The site on the medium/long-chain acyl-CoA thioesterase YigI of Pseudomonadota poses a problem of mixed chemistry. A helix bearing acidic and polar side chains adjoins strands and loops where amides lie among hydrophobic groups. A binder, here a nanobody, must cover nonpolar surface without leaving polar groups stripped of water and unpaired. All structures and outcomes below come from a structure prediction model, and real binding may differ.

Target sequence: MTPEETNTLLMKRPFFRFLGFTIVNIEEGHVAAQMPFSESYIGNPVMNYYHGGIIASVMEAVASVAVWQDLRNRSPKPINLTVDYLRPAIAEPLNVRATVLRKGRRMASVEAVSWQAEPEISVAKGLFHFLLA

Starting nanobody: EVQLVESGGGVVQPGRSLRLSCAASGFTFSFSIMHWVRQAPGKGLEWIGNIYPNGVTYYNPSLKSLVTISRDDSTNTLYLQMNSLRAEDTAIYYCARNLLLTGLKILPEGFSWGKGTLVTVSS

In silico complex, binder last:
């Protein structure tokens, strides 16, 4: 499935429309996305930084796409997540890359990283576990 | 098959304006991030800016006052408006789909490019 076909299906879901991210690359076990800045994402209005919940939400969404067998069907169910917030995200686009670490019949583990200026300098890093249905 | 065809290039005098077009086909244009990139003679690629499906634009800070990117999803067309052109703006201009970027750097994977259109700014 192309990134554009994937984006078409994702935009049918209200929460993904709110996050407004675009899948830009899909390879086996690897998904990349970009999210434009919106003022509705701000958590610190003085410094104009992203709310951490927005960062975790887009990372989880992109991670779920990496293990989503059929986008027309139910999404993978989150079991848990752990997100390390490593530096503030400024009012610019947020990049996300998800890498599948392990995929079994019933469960998957996905690592996601987010960044803005340099891919080696992460804004956040997380581990996401899904129940596959 | 994905196709991106740039047009509108040519020879233009310094100080003038020029609008470039990119006709897109073979993919759902309205769900892509579209970009403009240029390459001056003997130089590397320079990212100009992009436009997201929701219409939000971002620009290279060094070019922000000189360029405007727009899209027409009904005609699958991407536009670059350039104003107050200078000799240093002489380059081949490319449109691109779904570039993977970090800051101003273009990462080398996962994209489609047009063949480019030459803009020559000369008196």
């Amino acid at each position: 499935m192309t990134p554009e076909e994937t984006n078409t299906l994702l935009m049918k879901r209200p929460f993904f429309r709110f996050l407004g991210f675009t899948i830009v690359n899909i390879e086996e076990g690897h998904v990349a996305a970009q999210m434009p800045f919106s003022e509705s994402y701000i958590g610190n209005p003085v410094m104009n930084y992203y709310h951490g919940g927005i960062i975790a939400s887009v990372m989880e969404a992109v991670a779920s796409v990496a293990v989503w067998q059929d986008l027309r069907n139910r999404s993978p169910k989150p079991i848990n997540l752990t997100v390390d917030y490593l530096r503030p995200a400024i009012a610019e686009p947020l990049n996300v890359r998800a890498t599948v670490l392990r995929k079994g019949r019933r469960m998957a583990s996905v690592e996601a990283v987010s960044w803005q200026a340099e891919p080696e300098i992460s804004v956040a890093k997380g581990l996401f576990h899904f129940l596959l249905a | 098959e994905v196709q991106l065809v740039e047009s509108g290039g040519g020879v233009v005098q310094p100080g003038r304006s020029l609008r470039l077009s990119c006709a897109a086909s073979g993919f759902t244009f309205s769900f892509s991030i579209m970009h403009w990139v240029r390459q001056a003679p003997g130089k590397g690629l320079e990212w100009i800016g992009n436009i997201y499906p929701n219409g939000v634009t971002y620009y290279n800070p060094s070019l922000k006052s000189l360029v405007t990117i727009s899209r027409d999803d009904s005609t699958n067309t991407l536009y670059l408006q350039m104003n107050s052109l200078r000799a240093e703006d002489t380059a081949i201009y490319y449109c691109a789909r779904n570039l993977l970027l970090t800051g101003l750097k273009i990462l080398p994977e996962g994209f489609s490019w047009g063949k480019g259109t030459l803009v020559t700014v000369s008196s």

Numbering is sequential along each chain and follows no antibody scheme. Initially, the binder's CDR1 loop meets the target's helix and strands, CDR2 lies around target P36, and CDR3 reaches from target E4 to A117. Each variant is made from, and compared with, the best design so far, called the working design.

## Variant 1: G110Q

G110Q is strongly disfavored by the calculation. This CDR3 glycine only grazes target V24 and N25, yet glutamine leaves no reliable binding pose. There may be too little room for its side chain.

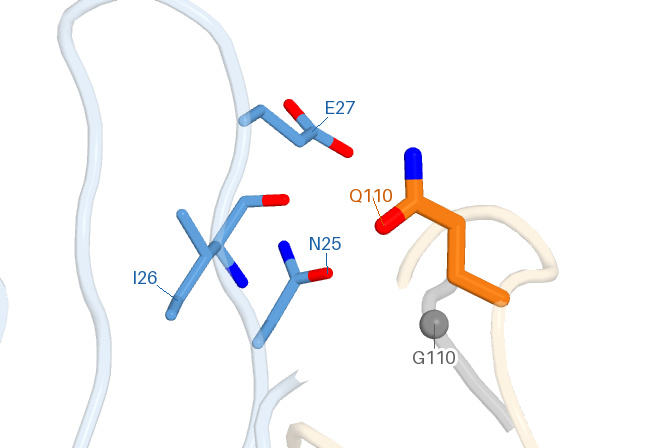
G110Q near target N25, I26 and E27, with the old residue gray, the new orange and the target's residues blue. The close-ups each come from a single predicted structure, whose polar contacts are dashed; the text goes by what most predictions agree on, which may be fewer bonds.

## Variant 2: F31R/Y58F/N98H

F31R/Y58F/N98H scores far below the working design. Beforehand, binder F31 rests on the target helix, Y58 hydrogen-bonds to the backbone of target F37, and N98 to target E4. With all three altered, the nanobody cannot be placed reliably, and no single mutation can be blamed.

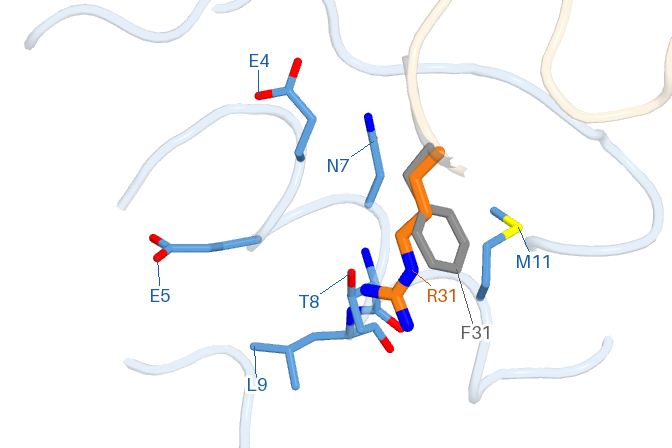
F31R, overlaid on the earlier pose, near target N7, T8 and M11.

## Variant 3: S32G/Y52L/N54R

The calculation heavily disfavors S32G/Y52L/N54R. The mutations remove a hydroxyl bonded to target E4, take an aromatic ring off target Q34 and P36, and add a charge nearby. Any of these could explain why the pose becomes uncertain.

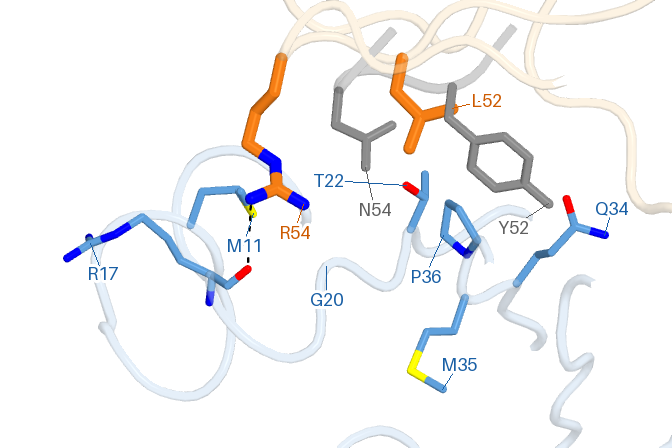
Y52L and N54R near target G20, T22, Q34 and P36.

## Variant 4: F31G

F31G scores above the working design and is carried forward. CDR1 gives up ring contacts with target N7, T8 and M11 but keeps its backbone hydrogen bond to N7. Binder P53 now meets target T22, while binder S32 loses its bond to target E4. Shedding the ring may let neighboring loops settle more comfortably.

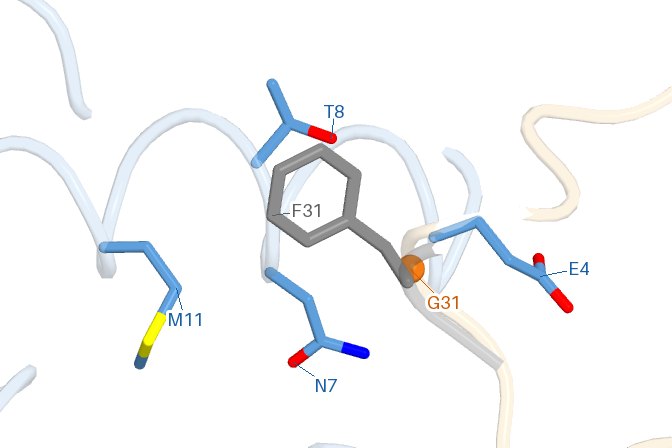
F31G beside target E4, N7, T8 and M11.

## Variant 5: I33R

I33R falls far below the working design. The CDR1 isoleucine lies against target T22, V24 and Q34, whereas arginine yields no dependable pose. A long, charged side chain probably suits this uncharged patch poorly.

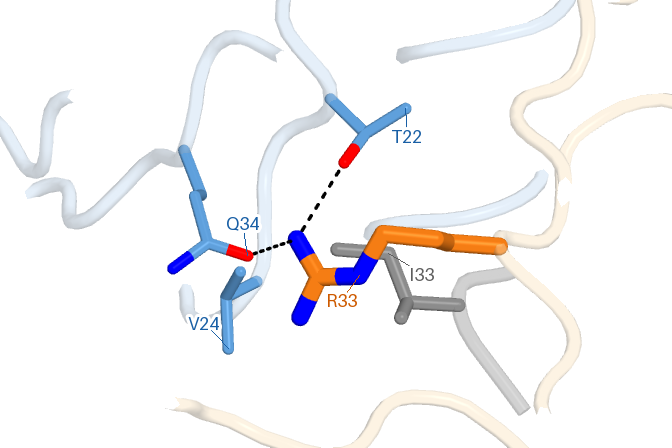
I33R beside target T22, V24 and Q34.

## Variant 6: T102I

T102I scores about level and is not kept. Isoleucine preserves the CDR3 contact with target P119 but cannot hydrogen-bond to the backbone of target A117. Binder P53 gains contact with target M11, and binder E109 loses a salt bridge to target R97. The threonine hydroxyl appears dispensable.

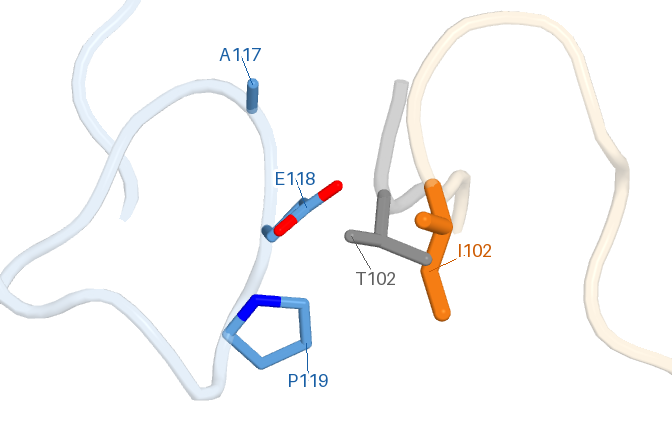
T102I beside target A117, E118 and P119.

## Variant 7: S32R/R97S/G103R

S32R/R97S/G103R is sharply disfavored. It removes the salt bridge from binder R97 to target E4 and puts arginines where small residues adjoined target E4 and A117. No convincing pose remains, whether through lost charge pairing, crowding or both.

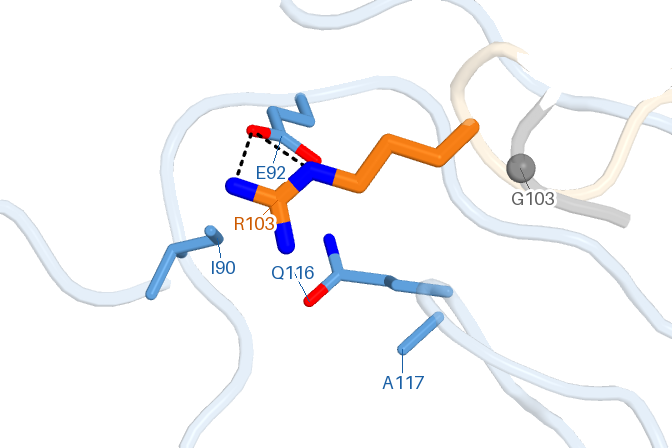
G103R near target I90, E92, Q116 and A117.

## Variant 8: I33L

The calculation favors I33L, which joins the working design. Leucine keeps the contacts with target V24 and Q34 and drops that with T22. Branching farther from the backbone may ease the fit, but the contacts alone do not explain the gain.

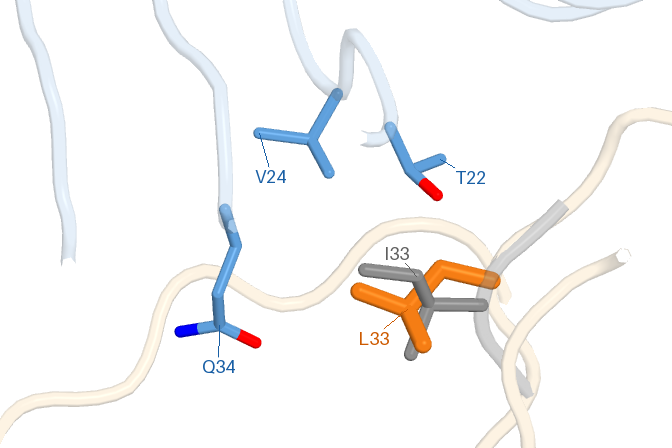
I33L beside target T22, V24 and Q34.

## Variant 9: N54T/N98P/G103Q

N54T/N98P/G103Q scores far above the working design and replaces it. Binder P98 stays against target V24 but lacks asparagine's hydrogen bond to target E4. Binder T54 and Q103 make no lasting contact.

The pose shifts: binder L101 moves onto target V24 and A32, and the backbone of binder L99 bonds to target N25. Meanwhile binder S32 leaves target E4, and L33 leaves target V24 and Q34. Proline may stiffen CDR3 in a useful shape, although its contribution is not isolated.

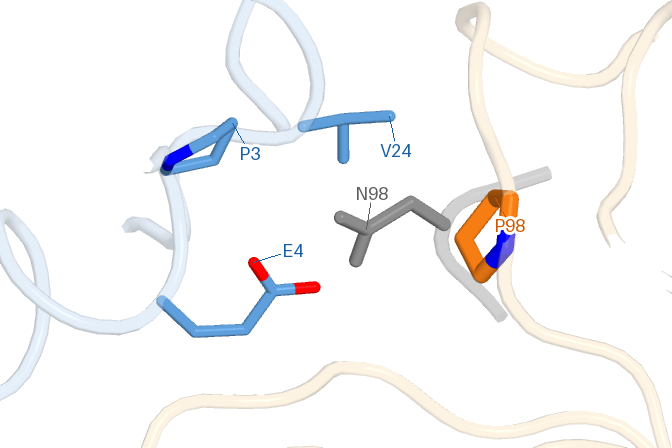
N98P near target P3, E4 and V24.

## Variant 10: G31Y

G31Y is strongly disfavored by the calculation. Glycine bonds to target N7 through its backbone, and tyrosine leaves the placement unresolved. Together with F31G, this suggests that bulk is a burden beside the helix.

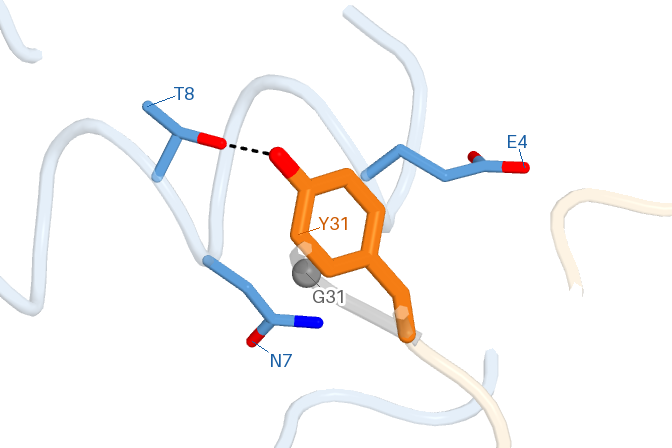
G31Y beside target E4, N7 and T8.

## Variant 11: Y52E

With Y52E, the nanobody scores far below the working design. The CDR2 tyrosine covers target Q34 and P36 and hydrogen-bonds to Q34. Glutamate gives no reliable pose, plausibly because a carboxylate is costly to bury and cannot replace a flat ring against proline.

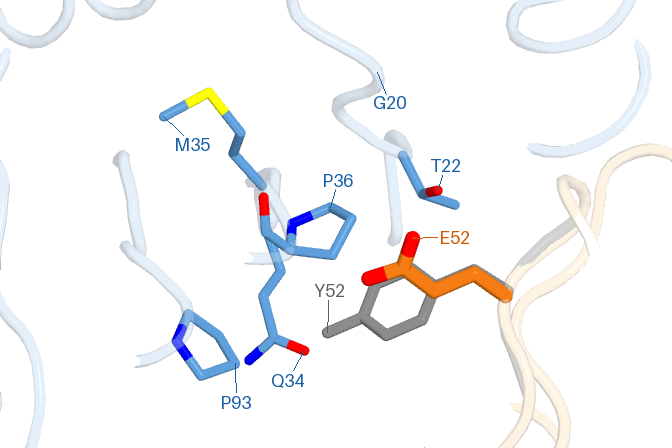
Y52E, overlaid on the earlier pose, near target T22, Q34 and P36.

## Variant 12: L101K

The calculation strongly disfavors L101K. The CDR3 leucine nestles among target V24, A32, A33, N95 and W115. Lysine instead lies along target N25 and E27, forming a salt bridge with the latter. Binder P98 loses target V24, while binder L104 gains target Q34. The new ion pair apparently cannot repay the lost hydrophobic burial.

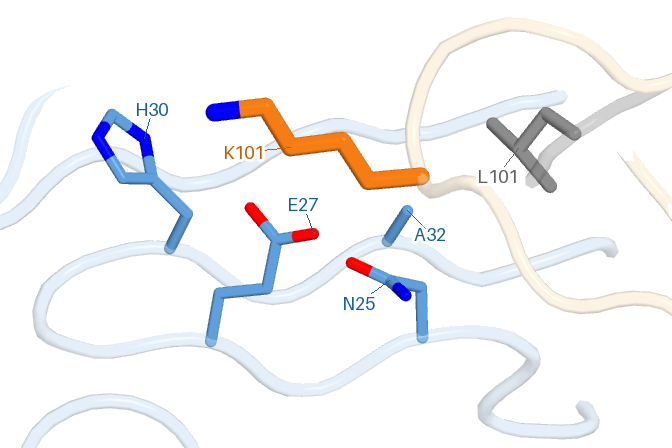
L101K, with the old binder overlaid on the new pose, near target N25, E27, H30 and A32.

## Variant 13: Y52W/V56A/L99P

Y52W/V56A/L99P scores far lower than the working design. Two mutations reshape the CDR2 surface over target P36, and proline removes the amide hydrogen of binder L99, whose backbone bonds to target N25. The pose becomes uncertain, and the causes cannot be separated.

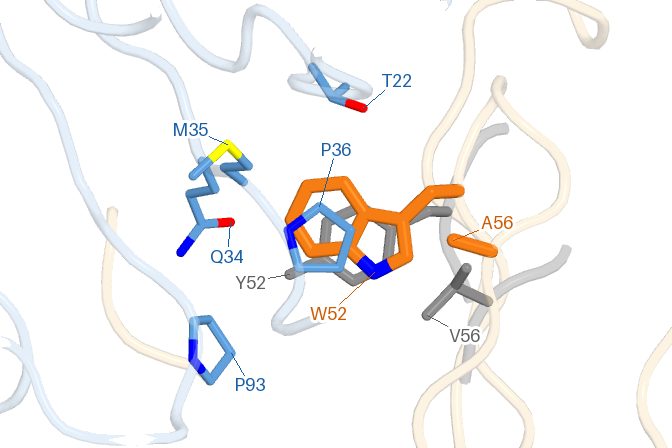
Y52W and V56A near target Q34, P36 and P93.

## Variant 14: F27L

The calculation is essentially indifferent to F27L, so phenylalanine stays. Either CDR1 side chain rests on target E4, suggesting that aromaticity is unnecessary here. Added contacts from binder T28 to target E5 and binder R97 to target E4 bring no clear benefit.

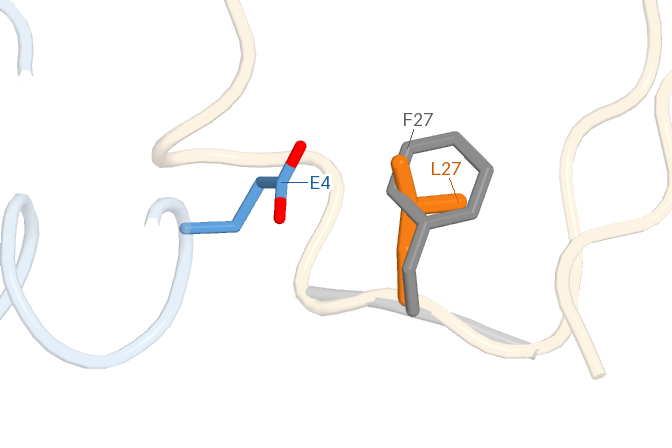
F27L beside target E4.

## Variant 15: Q103G

Q103G, a return to the starting residue, is favored and retained. Where glutamine has no steady partner, glycine brushes target W115, A117 and P119. Binder L104 gains a backbone-to-backbone hydrogen bond with target A117, and binder L101 reaches target Q34. Glycine probably lets CDR3 approach more closely, and the gain in variant 9 likely arose from its other mutations.

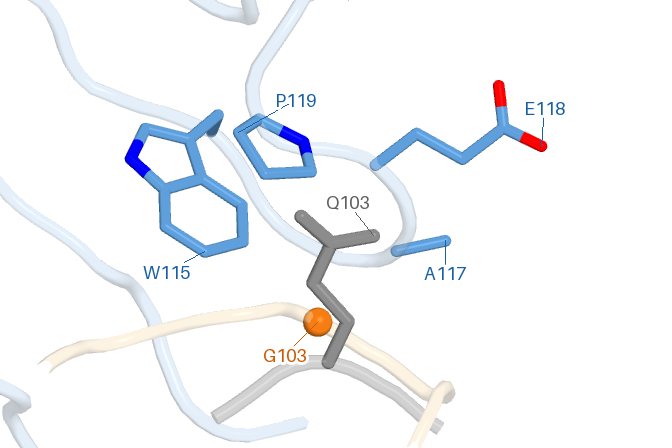
Q103G near target W115, A117, E118 and P119.

## Variant 16: T54Y/Y58F/L100V

T54Y/Y58F/L100V scores on a par with the working design and is set aside. Binder Y54 adds contact with target M11 and G20. Binder F58 lies against target E92 and P93 but loses P36 and the bond to F37. Binder position 100 still only skims target V24 and N25. Gains and losses may cancel, or each may be small.

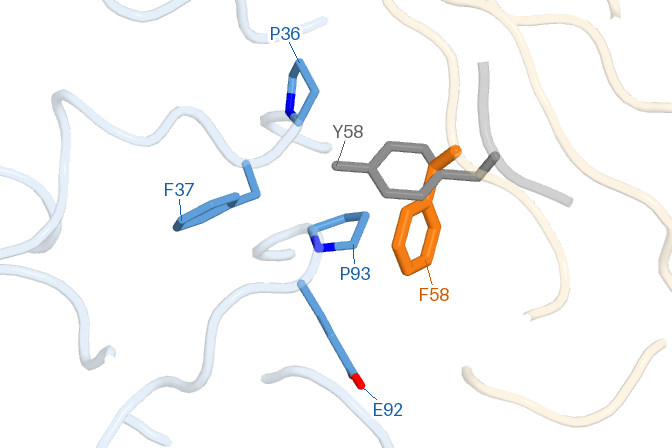
Y58F near target P36, F37, E92 and P93.

## Variant 17: F27L/L100I/G103S

F27L/L100I/G103S is neither favored nor disfavored, and the working design stands. Binder L27 keeps contact with target E4, while binder I100 and S103 touch the target only lightly. The backbone bond from binder L104 to target A117 disappears as binder T28 meets target E5, so that bond seems helpful at most, not essential.

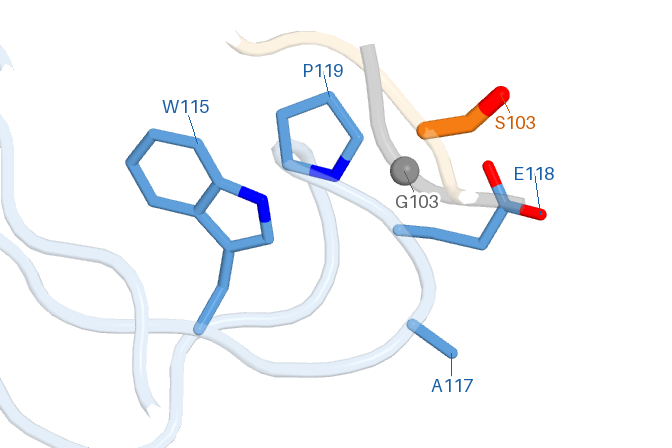
G103S near target W115, A117, E118 and P119.

## Variant 18: R97G

R97G scores far below the working design. Without this CDR3 arginine and its salt bridge to target E4, no trustworthy pose emerges. In keeping with variant 7, the charge pair looks like an anchor, although glycine may also loosen the loop.

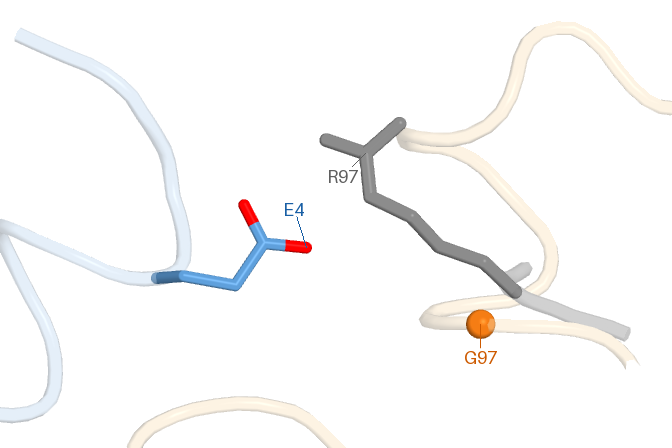
R97G, overlaid on the earlier pose, beside target E4.

## The resulting design

The best design is variant 15, which carries F31G/I33L/N54T/N98P. It scores far above the start, and its interface is predicted with confidence.

Final sequence: EVQLVESGGGVVQPGRSLRLSCAASGFTFSGSLMHWVRQAPGKGLEWIGNIYPTGVTYYNPSLKSLVTISRDDSTNTLYLQMNSLRAEDTAIYYCARPLLLTGLKILPEGFSWGKGTLVTVSS

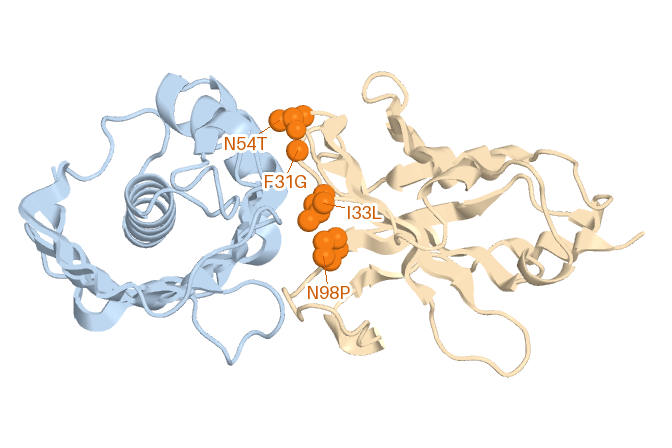
The final complex, with the target pale blue, the binder pale orange and side chains that differ from the start as orange spheres.

## What the target asks of a binder

The predictions favor three main side chains on the binder: a positive R97 paired with target E4, an aromatic Y52 that covers target P36 and bonds to Q34, and an aliphatic L101 among target V24, A32 and W115. Backbone hydrogen bonds support them, from binder G31, L99 and L104 to target N7, N25 and A117, respectively.

Around these, the calculation prefers glycine at binder positions 31 and 103, leucine at 33, and proline at 98, tested only together with T54. Binder positions 27, 58, 100 and 102 tolerate the conservative or nonpolar replacements tried in variants that score level. The predictions argue against charge at binder positions 33, 52 and 101, bulk at 31 and 110, and loss of the arginine at 97.